# Side-chain swaps in a nanobody against a ParB/Sulfiredoxin domain-containing protein

The target was a ParB/Sulfiredoxin domain-containing protein: MTQGLAPLISSQRFIDESRVAEKAARFDVFIVRVADVMLRGKPYRILIDGHHNLAAARHAGVEPVWRGPTSKWRRIQARTRPAVFEAFLINNLTDSDWYFVDTGEVVVDLLPLASEETP

The starting nanobody, numbered sequentially rather than by an antibody scheme, was: DVQLQESGGGLVQAGGSLRLSCAASGSISSFLLVGWWRQAPGKEREFVARILDDIGKHLADSVKGRFTISIDSAENTLALQMNRLKPEDTAVYYCFALDSGGYWGQGTQVTVSS

Computed backbone of the complex, before any changes:
Amino acid sequence: MTQGLAPLISSQRFIDESRVAEKAARFDVFIVRVADVMLRGKPYRILIDGHHNLAAARHAGVEPVWRGPTSKWRRIQARTRPAVFEAFLINNLTDSDWYFVDTGEVVVDLLPLASEETP
Amino acid sequence: DVQLQESGGGLVQAGGSLRLSCAASGSISSFLLVGWWRQAPGKEREFVARILDDIGKHLADSVKGRFTISIDSAENTLALQMNRLKPEDTAVYYCFALDSGGYWGQGTQVTVSS
Repeated sequence: MTQGLAPLISSQRFIDESRVAEKAARFDVFIVRVADVMLRGKPYRILIDGHHNLAAARHAGVEPVWRGPTSKWRRIQARTRPAVFEAFLINNLTDSDWYFVDTGEVVVDLLPLASEETP
Repeated sequence: DVQLQESGGGLVQAGGSLRLSCAASGSISSFLLVGWWRQAPGKEREFVARILDDIGKHLADSVKGRFTISIDSAENTLALQMNRLKPEDTAVYYCFALDSGGYWGQGTQVTVSS
């Protein structure tokens, strides 16, 4: 297999380290929800929920419990034209940037395409 | 078509609190994403907070620790609790909901005096 795992991305850039440590001390199970997507021809895993849970699992040295999106996400995706759903996701559902979870760096390939909007 | 109506805006002194509500003609929990955006005079509309897929809460860095977003299932409303308000929070606040299309409310004015 020549492809690696798709990068994990989030609309949340920063982690509260004290919150991570608290979760790692309090819990043994860390649920993390992701959706597998294709955006501008590249695969990603979108972190729907559990950004601090993932960090806490790593801090505690345990594997997170990976979950997919809810049935609502799947239903809406299925009845939305693929290009429309992709555009929605590229805009980060929130008009904020996407960030790589592991590095905190902006996902440059998903930034708005501004070249055709110059005055 | 979904109709959204914001309420709870007003004039408040810096350091004060307000709670915004957004009522929908359909069930709030039926949307993939619900959230709040705001627009100050002469500025672009900016993200404030949202709930994705019922569980994924995200707030803009400028409001983290001060604002809380929630769904009130009993009232069928989306809420934004705004604490420790600052003059820079002055804006029209819009409710937004997404399923296969996006829907905006009319907006509610929040004015924070110094």

All structures were computer models, and every effect on binding was predicted from them rather than measured.

## The CDR2 contacts and the edge of CDR1

The first variant made the swap I55→L in CDR2, where the binder's isoleucine rested against target R33 and D49. The result was a predicted loss, and the starting design remained the running best. The variant could not be placed reliably on the target. Since the two side chains are equal in size, the position of the branch may have mattered.

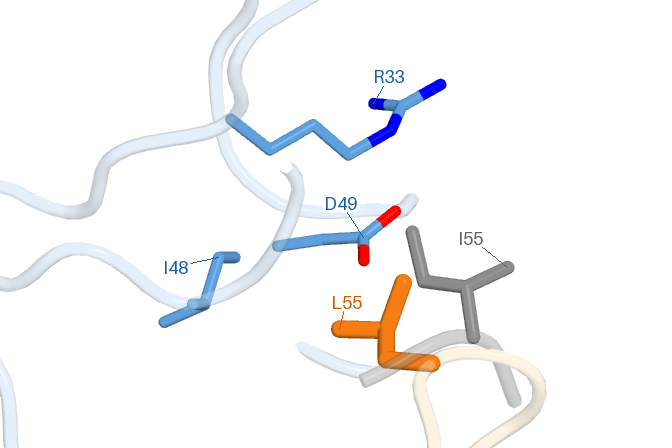
I55→L near target R33, I48 and D49, with the old side chain gray, the new one orange and target residues blue. These views use one predicted model apiece and draw its polar contacts as dashes; a bond that most other predictions lack is treated as absent in the text.

S30→R + D53→R changed two loops. Binder S30 in CDR1 grazed target K72, R75 and I76, while binder D53 in CDR2 lay against target T70 and W73, hydrogen-bonding to both backbones and to the T70 side chain. A large predicted loss followed, with no dependable model of the complex. Two arginines near target K72 and R75 could have caused charge repulsion, but their effects were not separated.

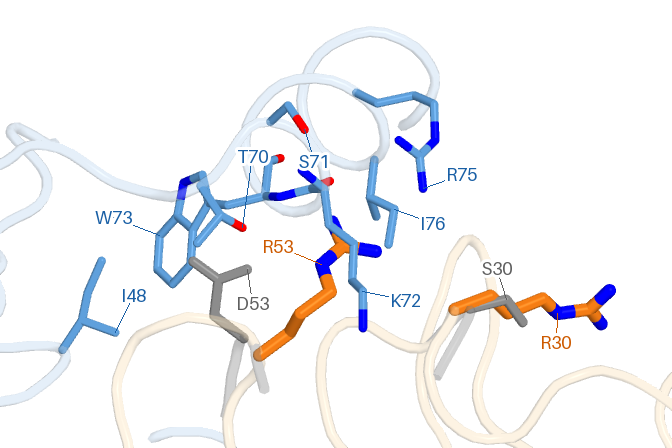
S30→R + D53→R, overlaid on the earlier design's pose, near target T70, K72, W73 and R75.

D53→N altered only that aspartate, with its hydrogen bonds to target T70 and W73. This too brought a large predicted loss, and no trustworthy binding arrangement emerged. Asparagine keeps roughly the same shape but drops the charge and replaces an acceptor oxygen with a donor group. The site, next to target K72, therefore appeared to need the carboxylate itself.

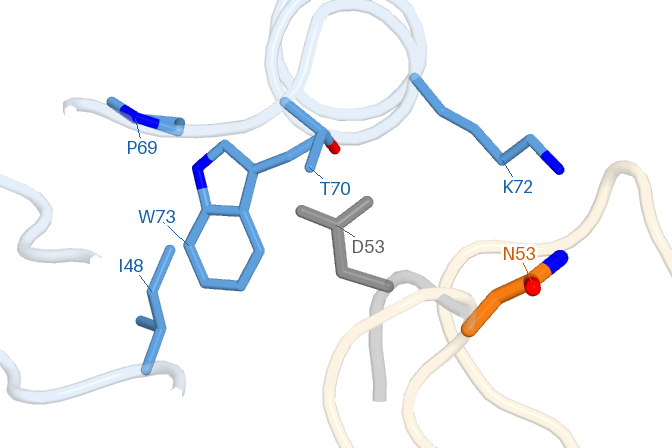
D53→N beside target T70, K72 and W73.

## The loops around the target's helices

In CDR3, D99→M replaced an aspartate that only brushed target I76, R79 and T80. The swap produced a predicted loss and left the binder's placement uncertain. Such light contacts did not explain the result, although the negative charge may have complemented target R79 or helped shape the loop.

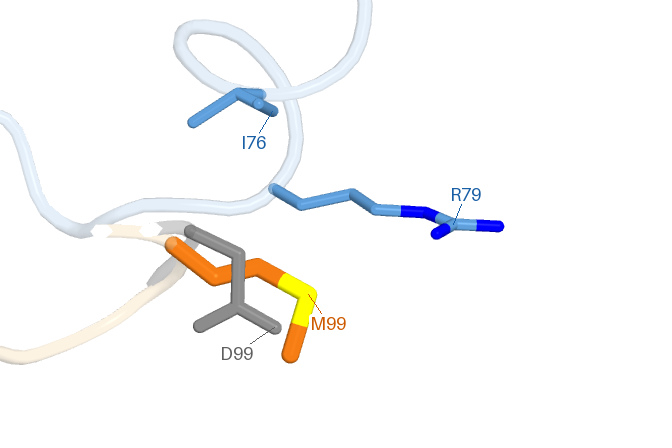
D99→M beside target I76 and R79.

G101→N added a side chain at a CDR3 position with no lasting target contact. It gave a predicted gain and became the running best. The asparagine just reached target F88, and binder S100 now lay against target T80. A small adjustment of the loop in this background seemed a likelier cause than the asparagine's own faint contact.

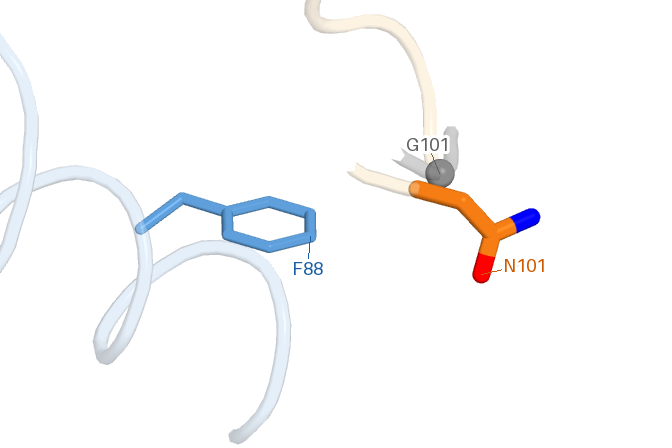
G101→N near target F88.

L52→D changed a CDR2 leucine nestled among target I48, W73 and L93. The predicted loss against the running best was large, and the new contacts could not be assigned with confidence. Burying a carboxylate among nonpolar side chains strips away its water with little compensation, which probably accounted for the outcome.

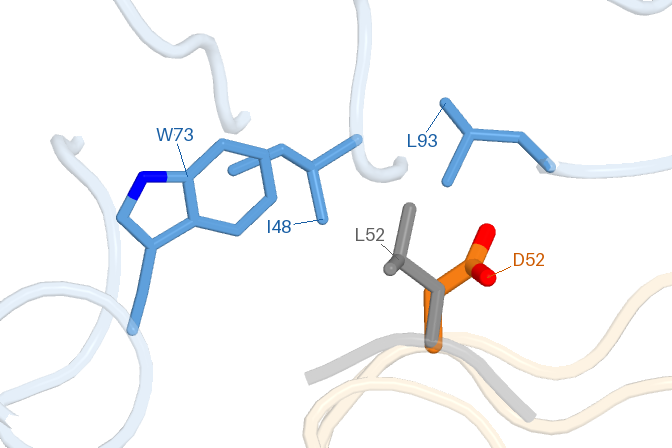
L52→D, overlaid on the earlier design's pose, among target I48, W73 and L93.

S30→Y exchanged the CDR1 serine that lightly touched target K72 and I76. It led to a predicted loss, without a reliable bound structure. The ring may have been too bulky for this edge of the interface, a reading compatible with the earlier variant that placed arginine here.

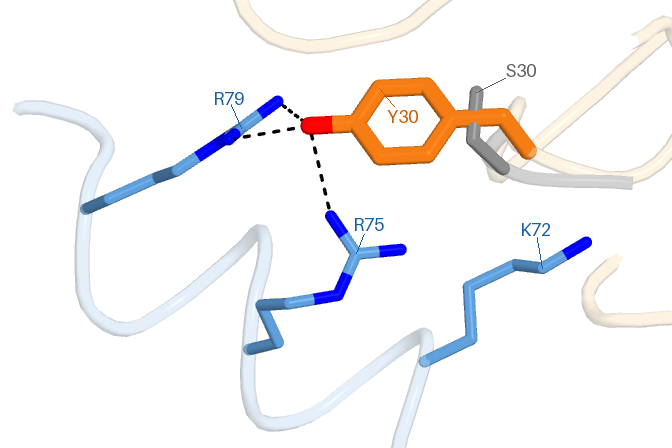
S30→Y near target K72, R75 and R79.

With L98→F, an aromatic ring replaced the CDR3 leucine that leaned on target F88. A large predicted gain made this variant the running best. Binder F98 reached target V84 and F85 as well as F88. Relative to the preceding model, binder L32 and L33 picked up packing against target F88 and binder S100 hydrogen-bonded to target T80, while binder W37 lost a hydrogen bond to target D95. The broader ring probably filled the hydrophobic helix face more completely and helped seat its neighbors.

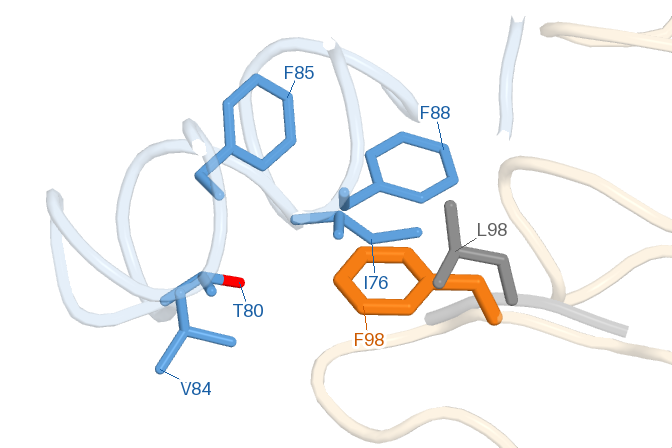
L98→F with target V84, F85 and F88.

## Polar contacts and the rim of the interface

R50→H changed a CDR2 arginine that hydrogen-bonded to target S11 and the backbone of target L93. Predicted binding was essentially unchanged, so the running best kept its arginine. Histidine preserved the backbone bond and packed against L93, but gave up the bond to S11. The new packing may have offset the missing polar contact.

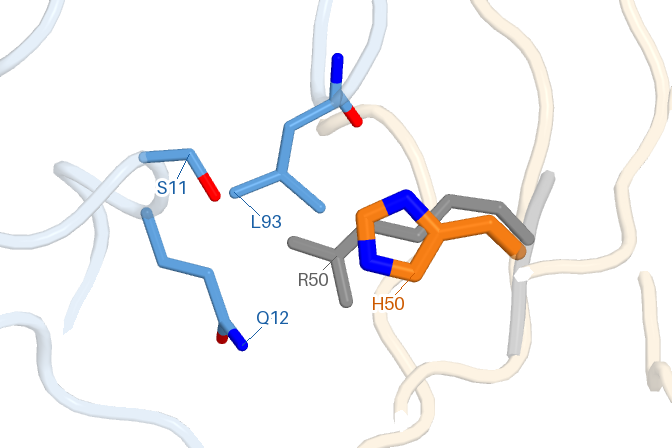
R50→H near target S11, Q12 and L93.

S29→G + S100→T replaced two binder serines: S29 in CDR1 bonded through its backbone to target K72, and S100 in CDR3 hydrogen-bonded to target R79 and T80. Together the swaps yielded a predicted gain, and both entered the running best. G29 kept the backbone bond, while T100 traded the hydrogen bonds for packing against target R79. Binder R50 formed a salt bridge with target D95, and binder D53 moved against target K72, taking over the salt bridge from binder D54. This rearrangement may have helped, but neither swap could be credited alone.

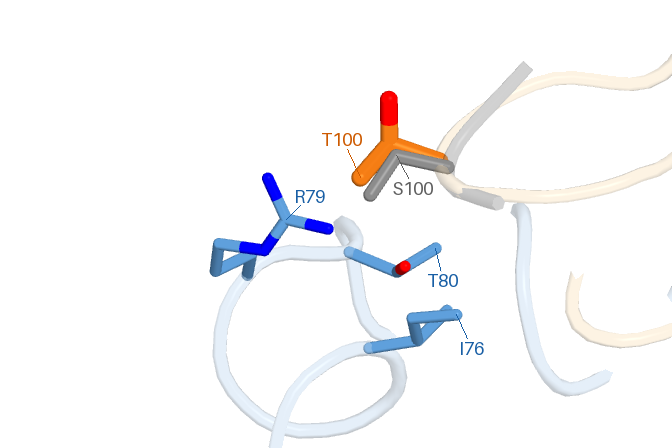
S100→T beside target I76, R79 and T80.

N101→G restored the original glycine where the binder's asparagine now skimmed target V84. There was no clear predicted gain or loss, and N101 stayed. Glycine made the same glancing contact. The earlier advantage of asparagine apparently depended on its surroundings, which had since changed at binder positions 98 and 100.

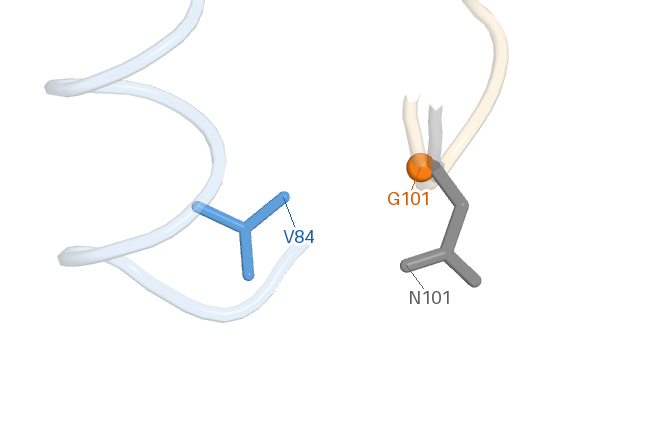
N101→G near target V84.

D99→P put proline in place of the CDR3 aspartate, then in faint contact with target I76 and T80. The outcome was a predicted loss. Proline packed against target I76, and binder L52 against target I48, but binder W37 and I55 lost their respective contacts with target N92 and T70. The salt bridge to target K72 also passed from binder D53 back to D54. With both methionine and proline disfavored, the aspartate's charge or polarity seemed more useful than its sparse contacts suggested.

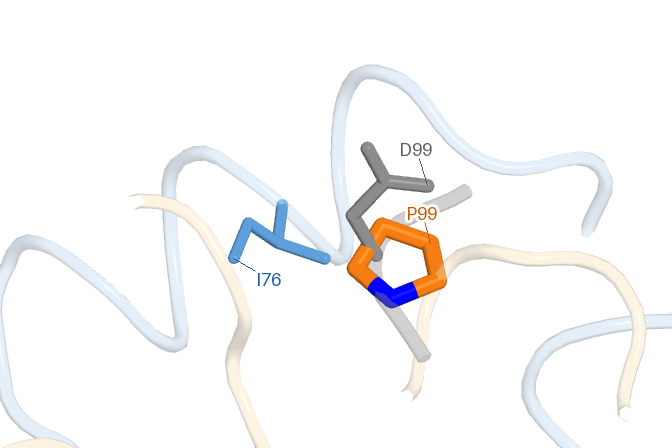
D99→P beside target I76.

G29→I introduced a branched side chain where the binder's backbone hydrogen-bonded to target K72. The prediction held level, and G29 was retained. Isoleucine made the same bond, suggesting that a contact made through the main chain left considerable freedom in the side chain.

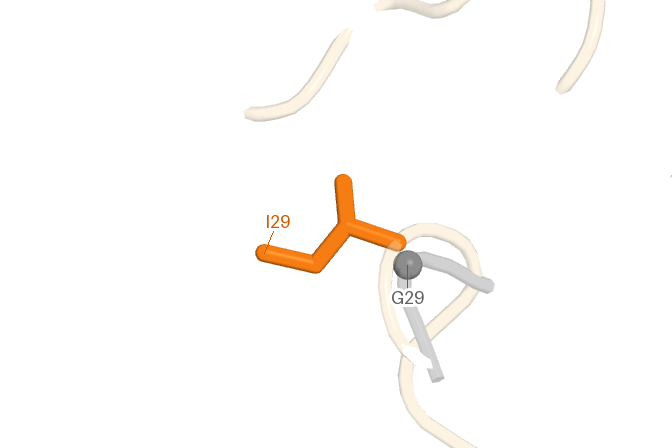
G29→I, with no target residue close enough to be drawn.

V34→M + G56→N altered a CDR1 and a CDR2 position, neither in regular contact with the target. The pair was predicted to be about neutral and was not carried forward. Binder M34 remained out of contact, whereas N56 packed against target D49 and hydrogen-bonded to it. Binder R50 and L52 gained packing on target L93 and I48, respectively, but R50 lost its salt bridge to target D95 and binder I55 left target T70. Binder D54 again replaced D53 as the partner of target K72. These exchanges may simply have cancelled out.

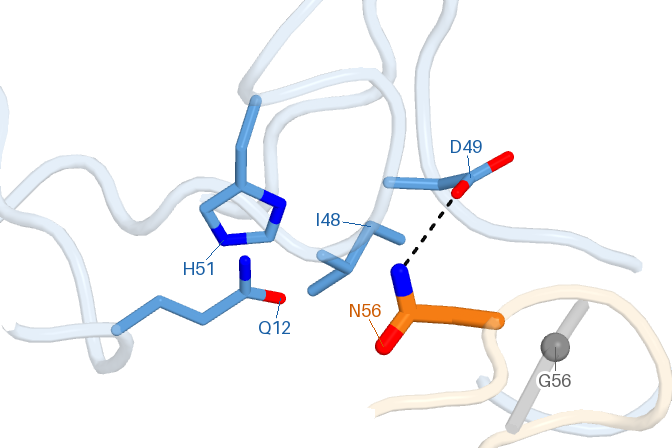
G56→N near target Q12, I48, D49 and H51.

## CDR3 and CDR1 along the helical face

G102→S gave a hydroxyl group to a CDR3 position that had no consistent target partner. Predicted binding hardly moved, leaving the running best in place. The serine only grazed target N92, probably too lightly to matter.

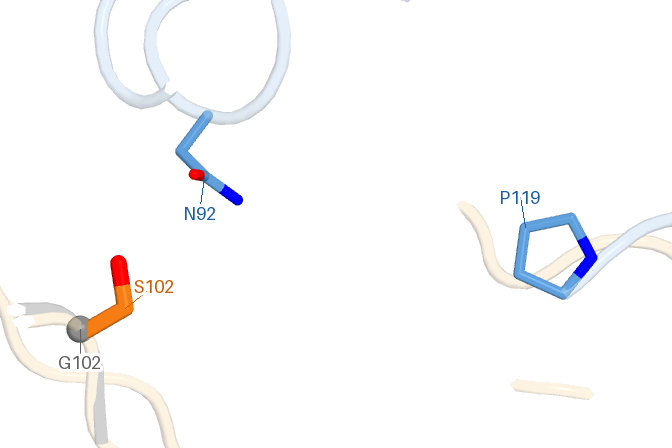
G102→S near target N92 and P119.

T100→N exchanged the CDR3 threonine that rested on target R79. Neither a gain nor a loss was predicted, and threonine stayed. Asparagine made only marginal contact with target I76, R79, T80 and V84, and the salt bridge between binder D53 and target K72 disappeared. Neither that bridge nor the threonine's packing thus seemed essential, so the earlier sensitivity of D53 may have owed more to its hydrogen bonding.

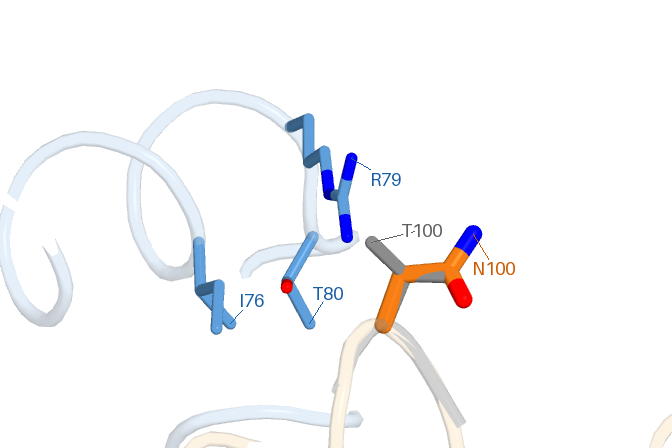
T100→N beside target I76, R79 and T80.

In CDR1, L33→Y replaced a leucine lying against target F88. The variant came out about even in predicted binding and was not adopted. Tyrosine touched target F88 and L93 and hydrogen-bonded to the backbone of target N92. Binder F96 also reached F88, and binder D54 formed a salt bridge with target K72. However, binder L32 lost its contact with F88, and binder R50 lost its bonds to target L93 and D95. The larger ring appeared to win contacts at its neighbors' expense.

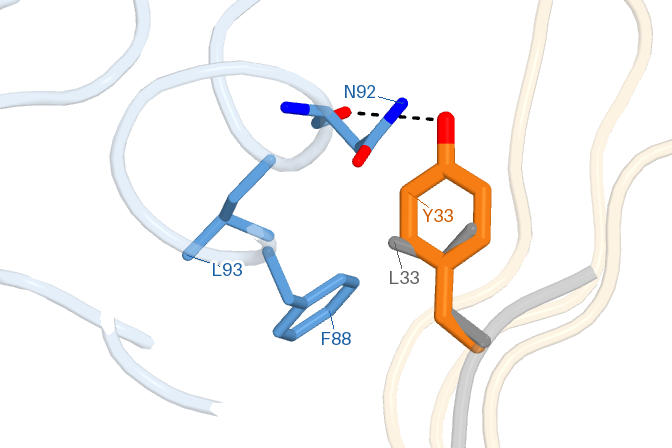
L33→Y with target F88, N92 and L93.

L32→I + T100→L changed the CDR1 leucine seated among target W73, I76, F85 and F88, along with the CDR3 threonine on target R79. The combination suffered a large predicted loss and gave no convincing bound arrangement. Isoleucine's branch near the backbone might have fitted the aromatic pocket poorly, but leucine at binder position 100 could also have contributed, and neither swap was tested alone.

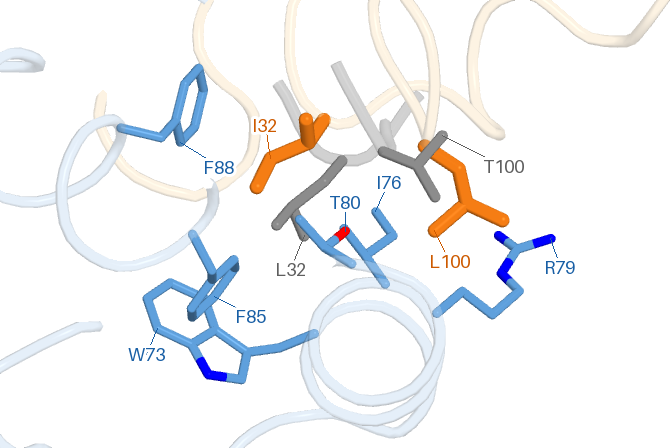
L32→I + T100→L among target W73, I76, R79, F85 and F88.

G102→P placed a rigid ring at the CDR3 glycine that made no persistent target contact. It left the prediction much as it was, and the glycine was kept. Proline only brushed target V84. Since serine had also been neutral, this position seemed to lie outside the important contacts and to tolerate reduced flexibility.

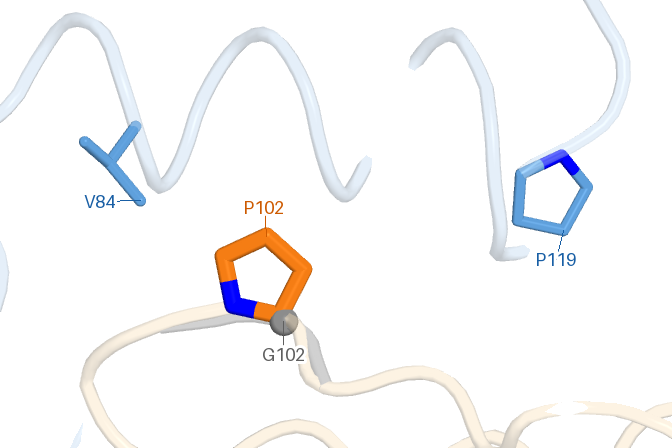
G102→P near target V84 and P119.

## The interface as a whole

The best design overall carried S29→G + L98→F + S100→T + G101→N. It showed a large predicted gain over the start, and its interface was modelled with confidence.

Its sequence was: DVQLQESGGGLVQAGGSLRLSCAASGSIGSFLLVGWWRQAPGKEREFVARILDDIGKHLADSVKGRFTISIDSAENTLALQMNRLKPEDTAVYYCFAFDTNGYWGQGTQVTVSS

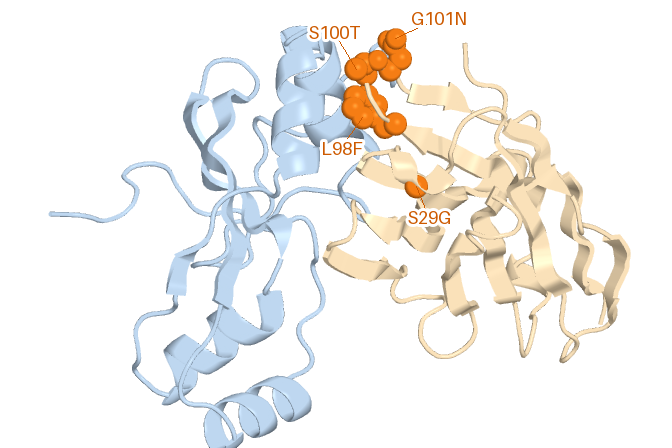
The whole final complex, with the target pale blue, the binder pale orange and the side chains that differ from the start as orange spheres.

Above all, the predictions favored well-fitted hydrophobic side chains against the target's helices. Phenylalanine at binder position 98, covering target V84, F85 and F88, gave the clearest predicted gain from a single swap. Binder L32 occupied the adjoining aromatic pocket, position 33 accepted leucine or tyrosine, and L52 supplied a nonpolar partner for target W73 and L93.

Around that core, the predictions favored aspartate at binder position 53, beside target T70 and K72, along with isoleucine at 55, a small serine at 30 and aspartate at 99. Arginine and histidine served about equally at binder position 50, where both bonded to the backbone of target L93. Binder positions 29, 100, 101 and 102 each tolerated at least one alternative.

The changes to avoid, according to the models, were a buried charge at binder position 52, removal of the carboxylate at 53, leucine at 55, bulk at 30, nonpolar replacements at 99 and the pair L32→I + T100→L. Extra contacts at the rim brought no predicted gain when they merely displaced existing ones.